# Antibody substitutions against a bacterial Pleckstrin homology domain-containing protein

The target is a bacterial Pleckstrin homology domain-containing protein from Candidatus Marsarchaeota group 1.

Target sequence: MAHTLKIEGDTLILEFKGLEQVAALKTRLEFKLKNITKVSTEPHKWIEGLRVAGAGLPGVIKEGSYVVSGKRVFFAMRHPEKCVTIEFENEEYDAIVVEVDDRQSVVEQIKSAIS

Starting antibody Fv, with VH and VL each numbered sequentially: VH: QVQLVESGGGSVQPGRSLRLSCEASGFTSPPLSSHWVRQPPGKGLEWVSSIRKIDDEIAYADSVKGRFTISRDNARNSLYLQMNSLRLEDTAFYYCAKKELPDNSPGLLVIYWGQGTLVTVSS VL: QSVLTQPPSASGTPGQRVTISCSGSSSNIGRADVYWYQQLPGTAPKLLIYRNNNRASGVPDRFSGSRSGTSASLAISGLRSEDEADYYCAAGDFSPPVSNVFGTGTKVTVL

The predicted pose of the binder on its target:
Amino acid sequence: MAHTLKIEGDTLILEFKGLEQVAALKTRLEFKLKNITKVSTEPHKWIEGLRVAGAGLPGVIKEGSYVVSGKRVFFAMRHPEKCVTIEFENEEYDAIVVEVDDRQSVVEQIKSAIS
Amino acid sequence: QVQLVESGGGSVQPGRSLRLSCEASGFTSPPLSSHWVRQPPGKGLEWVSSIRKIDDEIAYADSVKGRFTISRDNARNSLYLQMNSLRLEDTAFYYCAKKELPDNSPGLLVIYWGQGTLVTVSS
Amino acid sequence: QSVLTQPPSASGTPGQRVTISCSGSSSNIGRADVYWYQQLPGTAPKLLIYRNNNRASGVPDRFSGSRSGTSASLAISGLRSEDEADYYCAAGDFSPPVSNVFGTGTKVTVL
């Protein structure tokens, strides 16, 4: 997957590169840090709501905007066990599920930036 | 103009209880975190407890765990510290602090502090 | 309880550069952003630096911060008499249970 998740100023930024830009229909998503309500390494809540074939299976890419149990969720996921889940209030998405290289580091960076 | 005003300090004997309040006004957005920080007279700052917006996570310093309880009332914009089983070493100025990313100043982290309220524990 | 270690004092003459160290561990400064506070005599603390090296609103550019490894530093260039105050570093601490820690404090004296 060719995306990055980073913090700049008051903003959490998800950027897409290469072919993932086409699949995401976006080059970039931005979220205000102050609107984050939960950060977790447990994406099961959102994966269980996706009863679509291949959702949550290793190596199956889930990319783009979905409605899960009445909530708008953005996925950038191939391996669920490598994903962080970030939930929001007052944003375009109620949550994002994003594959990252080091889940604990991302959780700590987000919490540190806001604590 | 944001203001934080602490109240509820006073003099009490060891083993007694006090409840501190922090009333906030003028916030343009909900705070990222809310904290109690204390400072014994003539000494340094010591973090006591916090509530964070993310996960509603509550934390306590080891020195107060089990005796102090932080809470908040978002509708009244208030933060509280219930202090039970007070000890001599709890004597300090207690400050309320709140961290915010204001809507009208994107990218700037702001931390507001109250004036402090004195808690004296003595026999 | 964890604490960040600072020198108890630092001094300089007007116009000089003063630096204040802040030593922590891998569970705090090694993984968490560092904040710096100024406390003028008889007042509540005030934020100077957030997230290692960002100046708070209204803070002059002669104040700067840095973080490397498990340590952080505050620098005051062009020292002025109004900079005479106590300075504290602070960070989150990710050792379970998660907490926050302040530095021991540094009194800056302008000679």

Every structure and binding outcome described here is computed, and none is measured.

## VH Leu32→Phe/Asp103→Tyr

Q: Should VH Leu32→Phe/Asp103→Tyr go into the affinity-maturation round?

A: No; the pair is predicted to undermine binding severely, so the starting design remains the parent sequence. VH Leu32 rests against target Lys34 and Ile114, while VH Asp103 forms a salt bridge with the same lysine. Tyrosine removes that negative charge, and phenylalanine may crowd the site. The candidate has no reliable modelled pose, so both explanations are inferences.

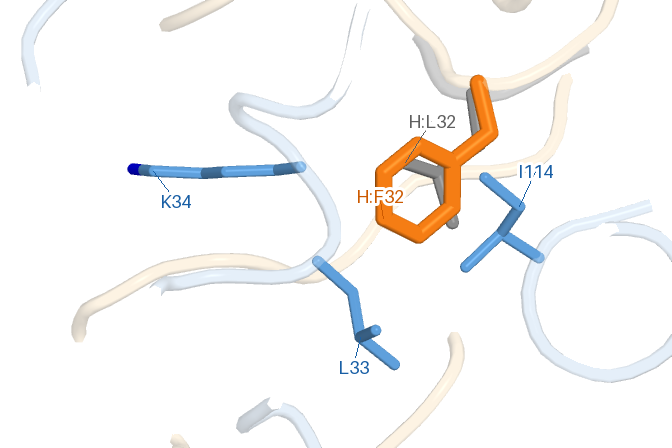
VH Leu32→Phe, with the old side chain in gray, the new one in orange, and target Leu33, Lys34 and Ile114 in blue. These views use one predicted model apiece and draw its polar contacts as dashes; a bond that most other predictions lack is treated as absent in the text.

## VH Ile54→Met/Asp103→Ser

Q: After VH Ile54→Met/Asp103→Ser, does the antibody bind the target more or less avidly?

A: Far less avidly, by prediction, and the parent sequence stays. VH Ile54 nestles among target Ile36, Lys38, Val39 and Ile114, a largely hydrophobic patch that a longer, flexible methionine may fill poorly. Serine at VH 103 cannot keep the salt bridge to target Lys34. With no dependable structure for the candidate, either change could be responsible.

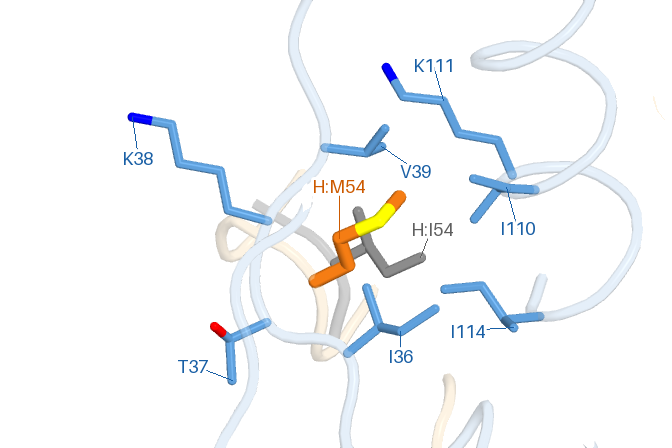
VH Ile54→Met among target residues including Ile36, Lys38, Val39 and Ile114.

## VH Ile54→Leu/Gly107→Val

Q: Does VH Ile54→Leu/Gly107→Val improve binding, or is it a liability?

A: It is a major predicted liability and is dropped. Leucine has the size of VH Ile54 but branches differently, which may matter in that patch. VH Gly107 hydrogen-bonds through its backbone to target Asp10, and valine could distort the loop that presents it. The candidate cannot be placed with confidence, leaving both ideas open.

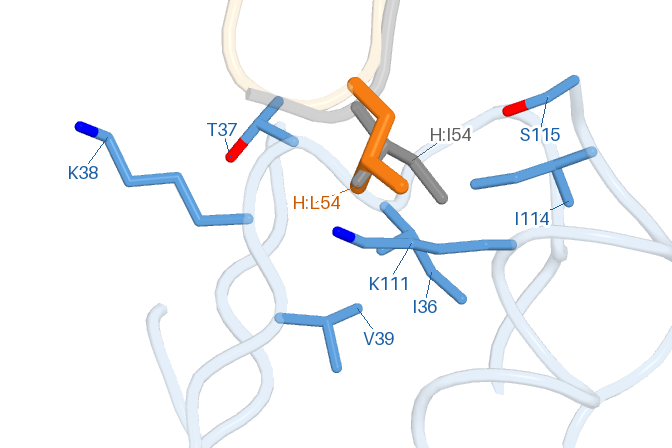
VH Ile54→Leu beside target residues including Ile36, Lys38, Val39 and Ile114.

## VH Lys53→Ser/VL Arg31→Gln

Q: What happens to affinity when VH Lys53→Ser/VL Arg31→Gln is introduced?

A: Predicted affinity falls steeply, and the parent sequence is unchanged. VH Lys53 forms a salt bridge with target Glu89 and a hydrogen bond to the backbone of target Lys34. VL Arg31 lies against target Glu108 and pairs with its charge. No trustworthy pose emerges for the candidate, plausibly because two target acids lose their positive partners at once.

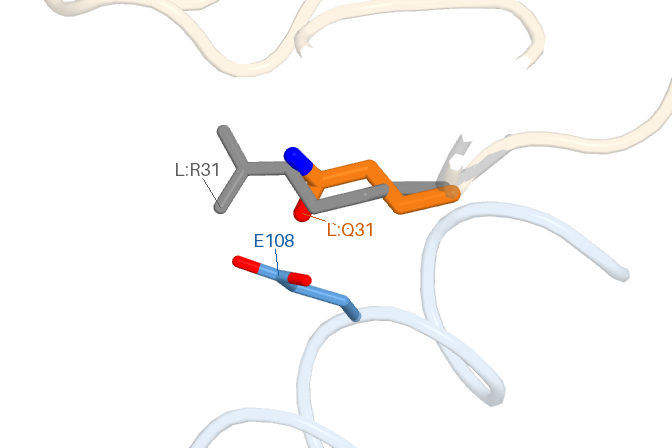
VL Arg31→Gln near target Glu108, with the candidate overlaid on the parent's pose.

## VH Leu101→Met

Q: Could you check whether VH Leu101→Met gives the target a stronger partner than the parent sequence?

A: Yes, a stronger partner is predicted, and it becomes the parent sequence. The leucine contacts target Asp10 and Lys34, whereas methionine lies against target Leu33 and Lys34. As the only change, this substitution earns the credit. Its unbranched, flexible side chain probably reaches the hydrophobic Leu33 more easily.

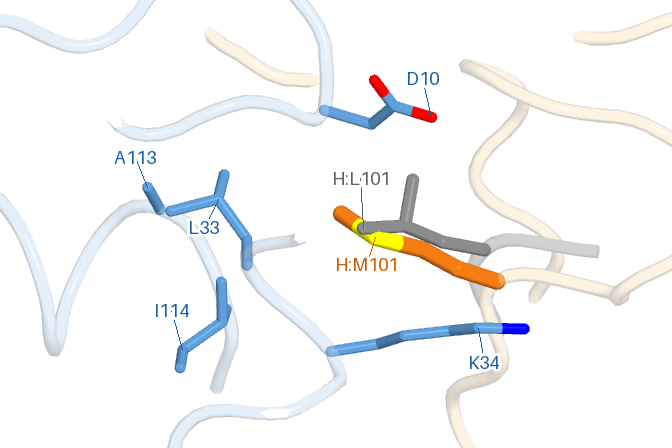
VH Leu101→Met with target Asp10, Leu33, Lys34, Ala113 and Ile114.

## VL Arg31→Lys/Gly92→Tyr

Q: What is the call on VL Arg31→Lys/Gly92→Tyr: keep, cut, or indifferent?

A: Keep; modelled binding improves, and both substitutions join the parent sequence. VL Lys31 preserves the salt bridge with target Glu108 and also leans against it. VL Gly92 has no lasting target contact, while tyrosine reaches target Ser115. Elsewhere, VL Arg51 loses its packing against target Ala113. The added aromatic surface is a likely source of the gain, though it is not tested alone.

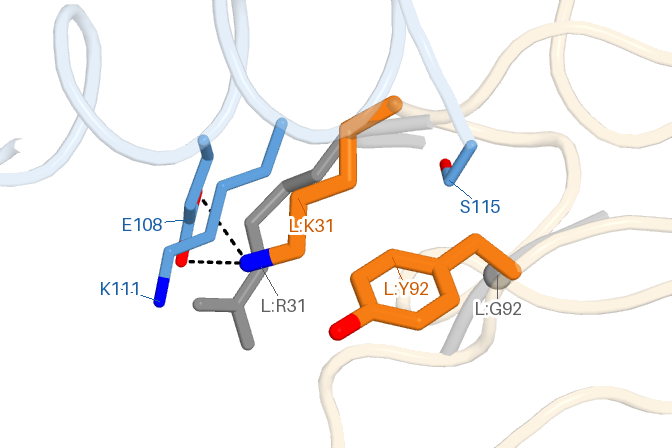
VL Arg31→Lys/Gly92→Tyr with target Glu108, Lys111 and Ser115.

## VH Arg52→Gln/Met101→Arg

Q: Should VH Arg52→Gln/Met101→Arg go into the affinity-maturation round?

A: No; the pair is expected to weaken binding and is left out. VH Arg52 rests on target Ser115, which glutamine only grazes. In this parent, VH Met101 sits against target Lys34 and hydrogen-bonds to it through its own backbone. Arginine there contacts target Asp10 and Lys34, forms a salt bridge with Asp10 and bonds to the backbone of target Ala113. These additions do not explain the decline, which may reflect the thinner contact at VH 52 or the cost of partly burying a charge.

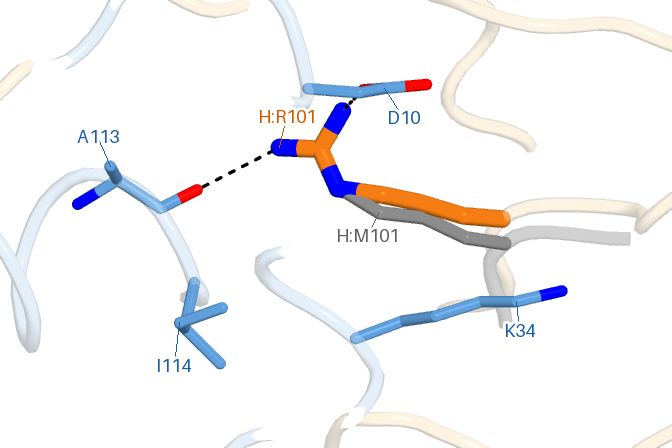
VH Met101→Arg with target Asp10, Lys34, Ala113 and Ile114.

## VH Arg52→Leu/Lys99→Ser

Q: After VH Arg52→Leu/Lys99→Ser, is the target bound more or less avidly?

A: More avidly, the prediction says, so this candidate becomes the parent sequence. Both old side chains touch target Ser115, and VH Lys99 also bonds to its backbone. Now VH Leu52 lies against target Lys111, and VH Ser99 hydrogen-bonds to the backbone of target Ile114.

Other residues gain too: VH Ser33 and VL Tyr35 bond to the backbones of target Ile114 and Ser112, respectively, and VH Met101 meets target Asp10. Removing two long, positive side chains may ease repulsion from target Lys111 and let its helix settle closer.

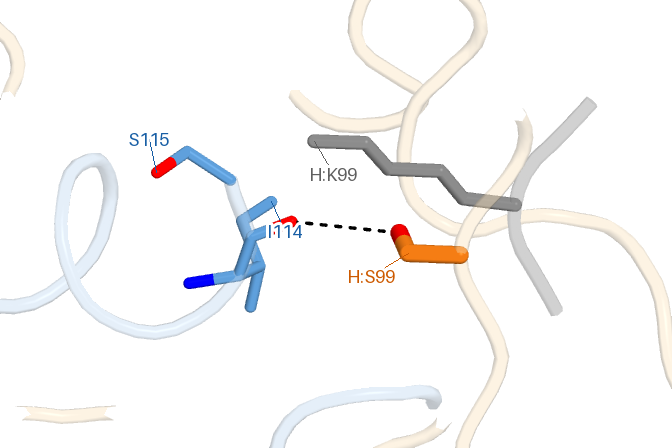
VH Lys99→Ser beside target Ile114 and Ser115.

## VH His35→Phe/Ile111→Phe

Q: Does VH His35→Phe/Ile111→Phe improve binding, or is it a liability?

A: It is a predicted liability, and the parent sequence stands. VH His35 and VH Ile111 each just brush target Ser115. Afterward, VH Phe111 presses against that serine, while VH Phe35 has no consistent target contact. The contacts alone do not account for the loss; the bulkier rings may disturb the antibody's own packing.

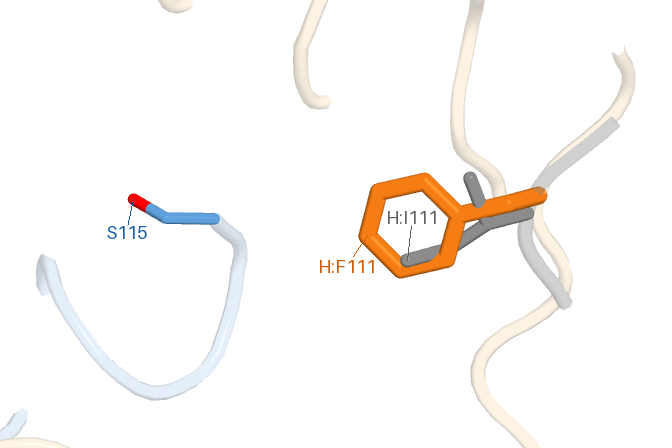
VH Ile111→Phe next to target Ser115.

## VH Leu52→Met/Ser99→Gly

Q: What happens to affinity when VH Leu52→Met/Ser99→Gly is introduced?

A: Computed affinity drops sharply, and neither substitution is kept. Glycine lacks the hydroxyl with which VH Ser99 bonds to the backbone of target Ile114. Methionine may also fit against target Lys111 less snugly than VH Leu52. These are inferences from the parent, since the candidate's placement is uncertain.

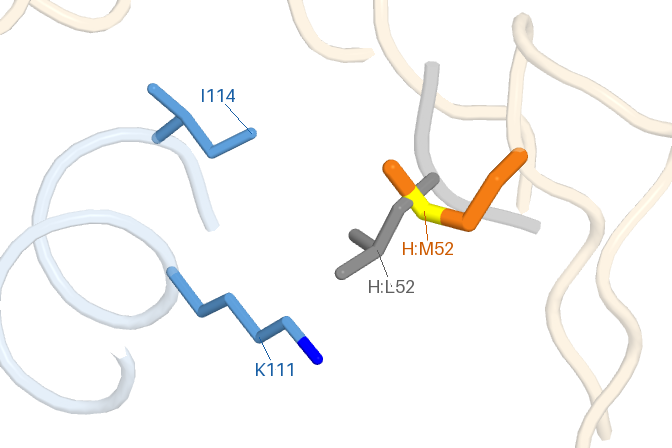
VH Leu52→Met near target Lys111 and Ile114, with the candidate overlaid on the parent's pose.

## VH His35→Ala/Leu52→Ile

Q: Could you check whether VH His35→Ala/Leu52→Ile makes a stronger partner than the parent sequence?

A: No, a much weaker one is predicted, and it is set aside. Isoleucine branches nearer the backbone than VH Leu52, which could spoil the fit against target Lys111. VH His35 hardly reaches target Ser115, but shrinking it may remove support beneath the binding loops. No convincing pose is available to check either idea.

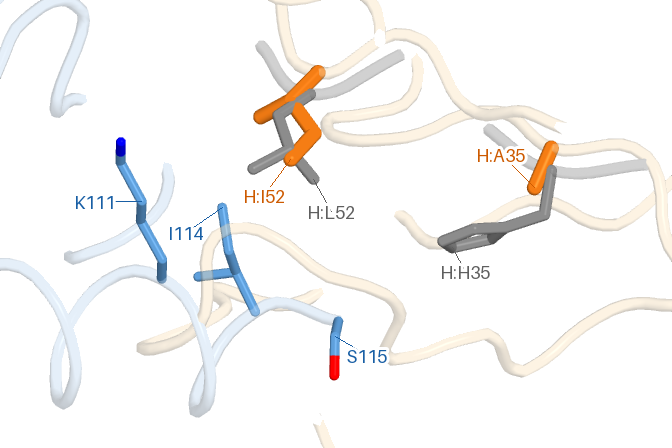
VH His35→Ala/Leu52→Ile near target Lys111, Ile114 and Ser115, with the candidate overlaid on the parent's pose.

## VH His35→Pro/Ile54→Tyr

Q: What is the call on VH His35→Pro/Ile54→Tyr: keep, cut, or indifferent?

A: Cut; predicted binding worsens greatly. Tyrosine may be too large for the space VH Ile54 fills among target Ile36, Lys38, Val39 and Ile114. Proline at VH 35 could disrupt the local backbone, which would probably matter more than losing a faint contact with target Ser115. The candidate yields no reliable complex to inspect.

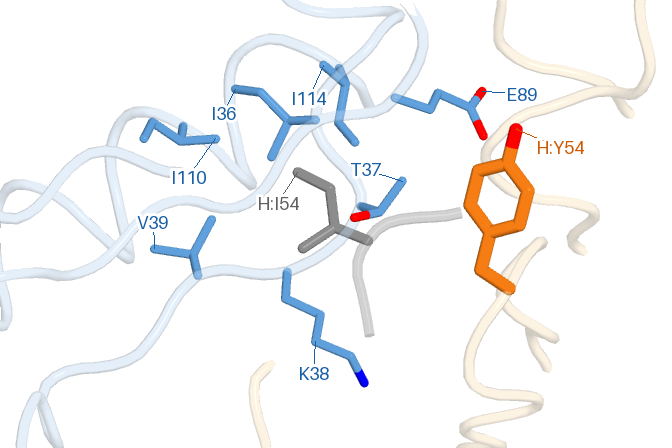
VH Ile54→Tyr among target residues including Ile36, Lys38, Val39 and Ile114, with the candidate overlaid on the parent's pose.

## VH Leu108→Gln/VL Lys31→Arg

Q: Should VH Leu108→Gln/VL Lys31→Arg go into the affinity-maturation round?

A: Yes; the pair is predicted to boost binding and enters the parent sequence. The restored VL Arg31 makes the same packing contact and salt bridge with target Glu108 as lysine does. Neither leucine nor glutamine at VH 108 touches the target steadily. The contacts therefore leave this gain unexplained.

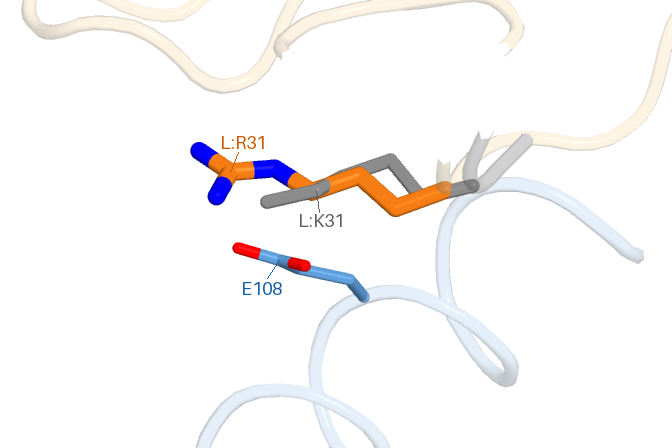
VL Lys31→Arg beside target Glu108.

## VH Asp103→Gly/VL Phe94→Tyr

Q: After VH Asp103→Gly/VL Phe94→Tyr, does the antibody bind more or less avidly?

A: Less avidly, as modelled, so the parent sequence is retained. VH Gly103 gives up the salt bridge and scarcely reaches target Lys34. VL Phe94 spans target Glu108, Lys111 and Ser112, whereas tyrosine keeps only Glu108, adding a hydrogen bond to its backbone. VH Ile54 gains contact with target Lys111, but VL Tyr92 loses it, and VL Asp33 loses a hydrogen bond to target Ser112. Both the missing charge pair and the reduced coverage of the helix may contribute.

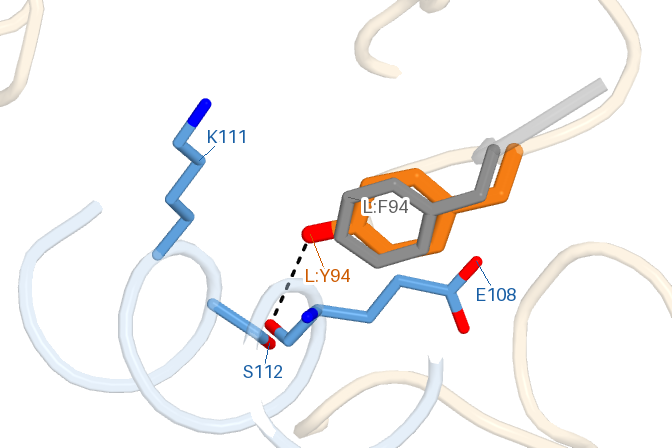
VL Phe94→Tyr with target Glu108, Lys111 and Ser112.

## The resulting design

The best design overall carries VH Arg52→Leu/Lys99→Ser/Leu101→Met/Leu108→Gln and VL Gly92→Tyr. It is predicted to bind far better than the starting design, with a confidently modelled interface.

Final sequence: VH: QVQLVESGGGSVQPGRSLRLSCEASGFTSPPLSSHWVRQPPGKGLEWVSSILKIDDEIAYADSVKGRFTISRDNARNSLYLQMNSLRLEDTAFYYCAKSEMPDNSPGQLVIYWGQGTLVTVSS VL: QSVLTQPPSASGTPGQRVTISCSGSSSNIGRADVYWYQQLPGTAPKLLIYRNNNRASGVPDRFSGSRSGTSASLAISGLRSEDEADYYCAAYDFSPPVSNVFGTGTKVTVL

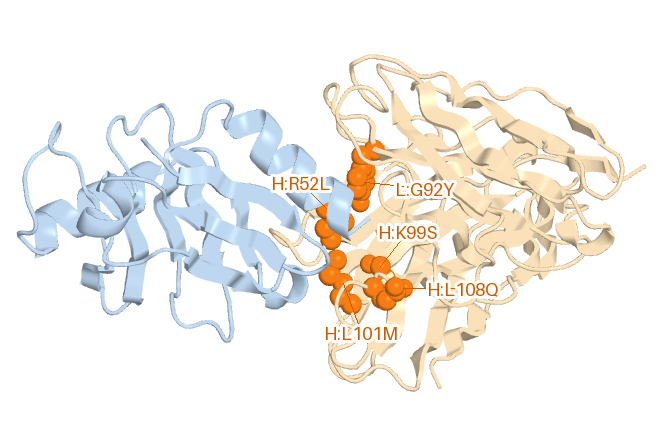
The whole final complex, with the target in pale blue, the antibody in pale orange, and side chains that differ from the start as orange spheres.

## What this target wants from a binder

The predictions favor complementary charges: VH Asp103 for target Lys34, VH Lys53 for target Glu89, VH Asp55 and Glu57 for target Lys111, and arginine or lysine at VL 31 for target Glu108. They also favor isoleucine at VH 54, in the patch around target Ile36, Val39 and Ile114, and methionine at VH 101, near target Asp10 and Leu33.

Along the target's C-terminal helix and its tip, Glu108 to Ser115, the preferred packing comes from VH Leu52 and the aromatic VL Tyr92 and Phe94. Small hydroxyl side chains at VH 33 and 99, together with VL Tyr35, bond to the helix backbone, while VL Asp33 engages target Ser112.

The predictions argue against neutralizing the salt bridges at VH 53, VH 103 or VL 31, replacing VH His35, or assuming that similar hydrophobic residues are interchangeable at VH 52 and 54. Each caution comes from paired substitutions, so the share belonging to any one position remains uncertain.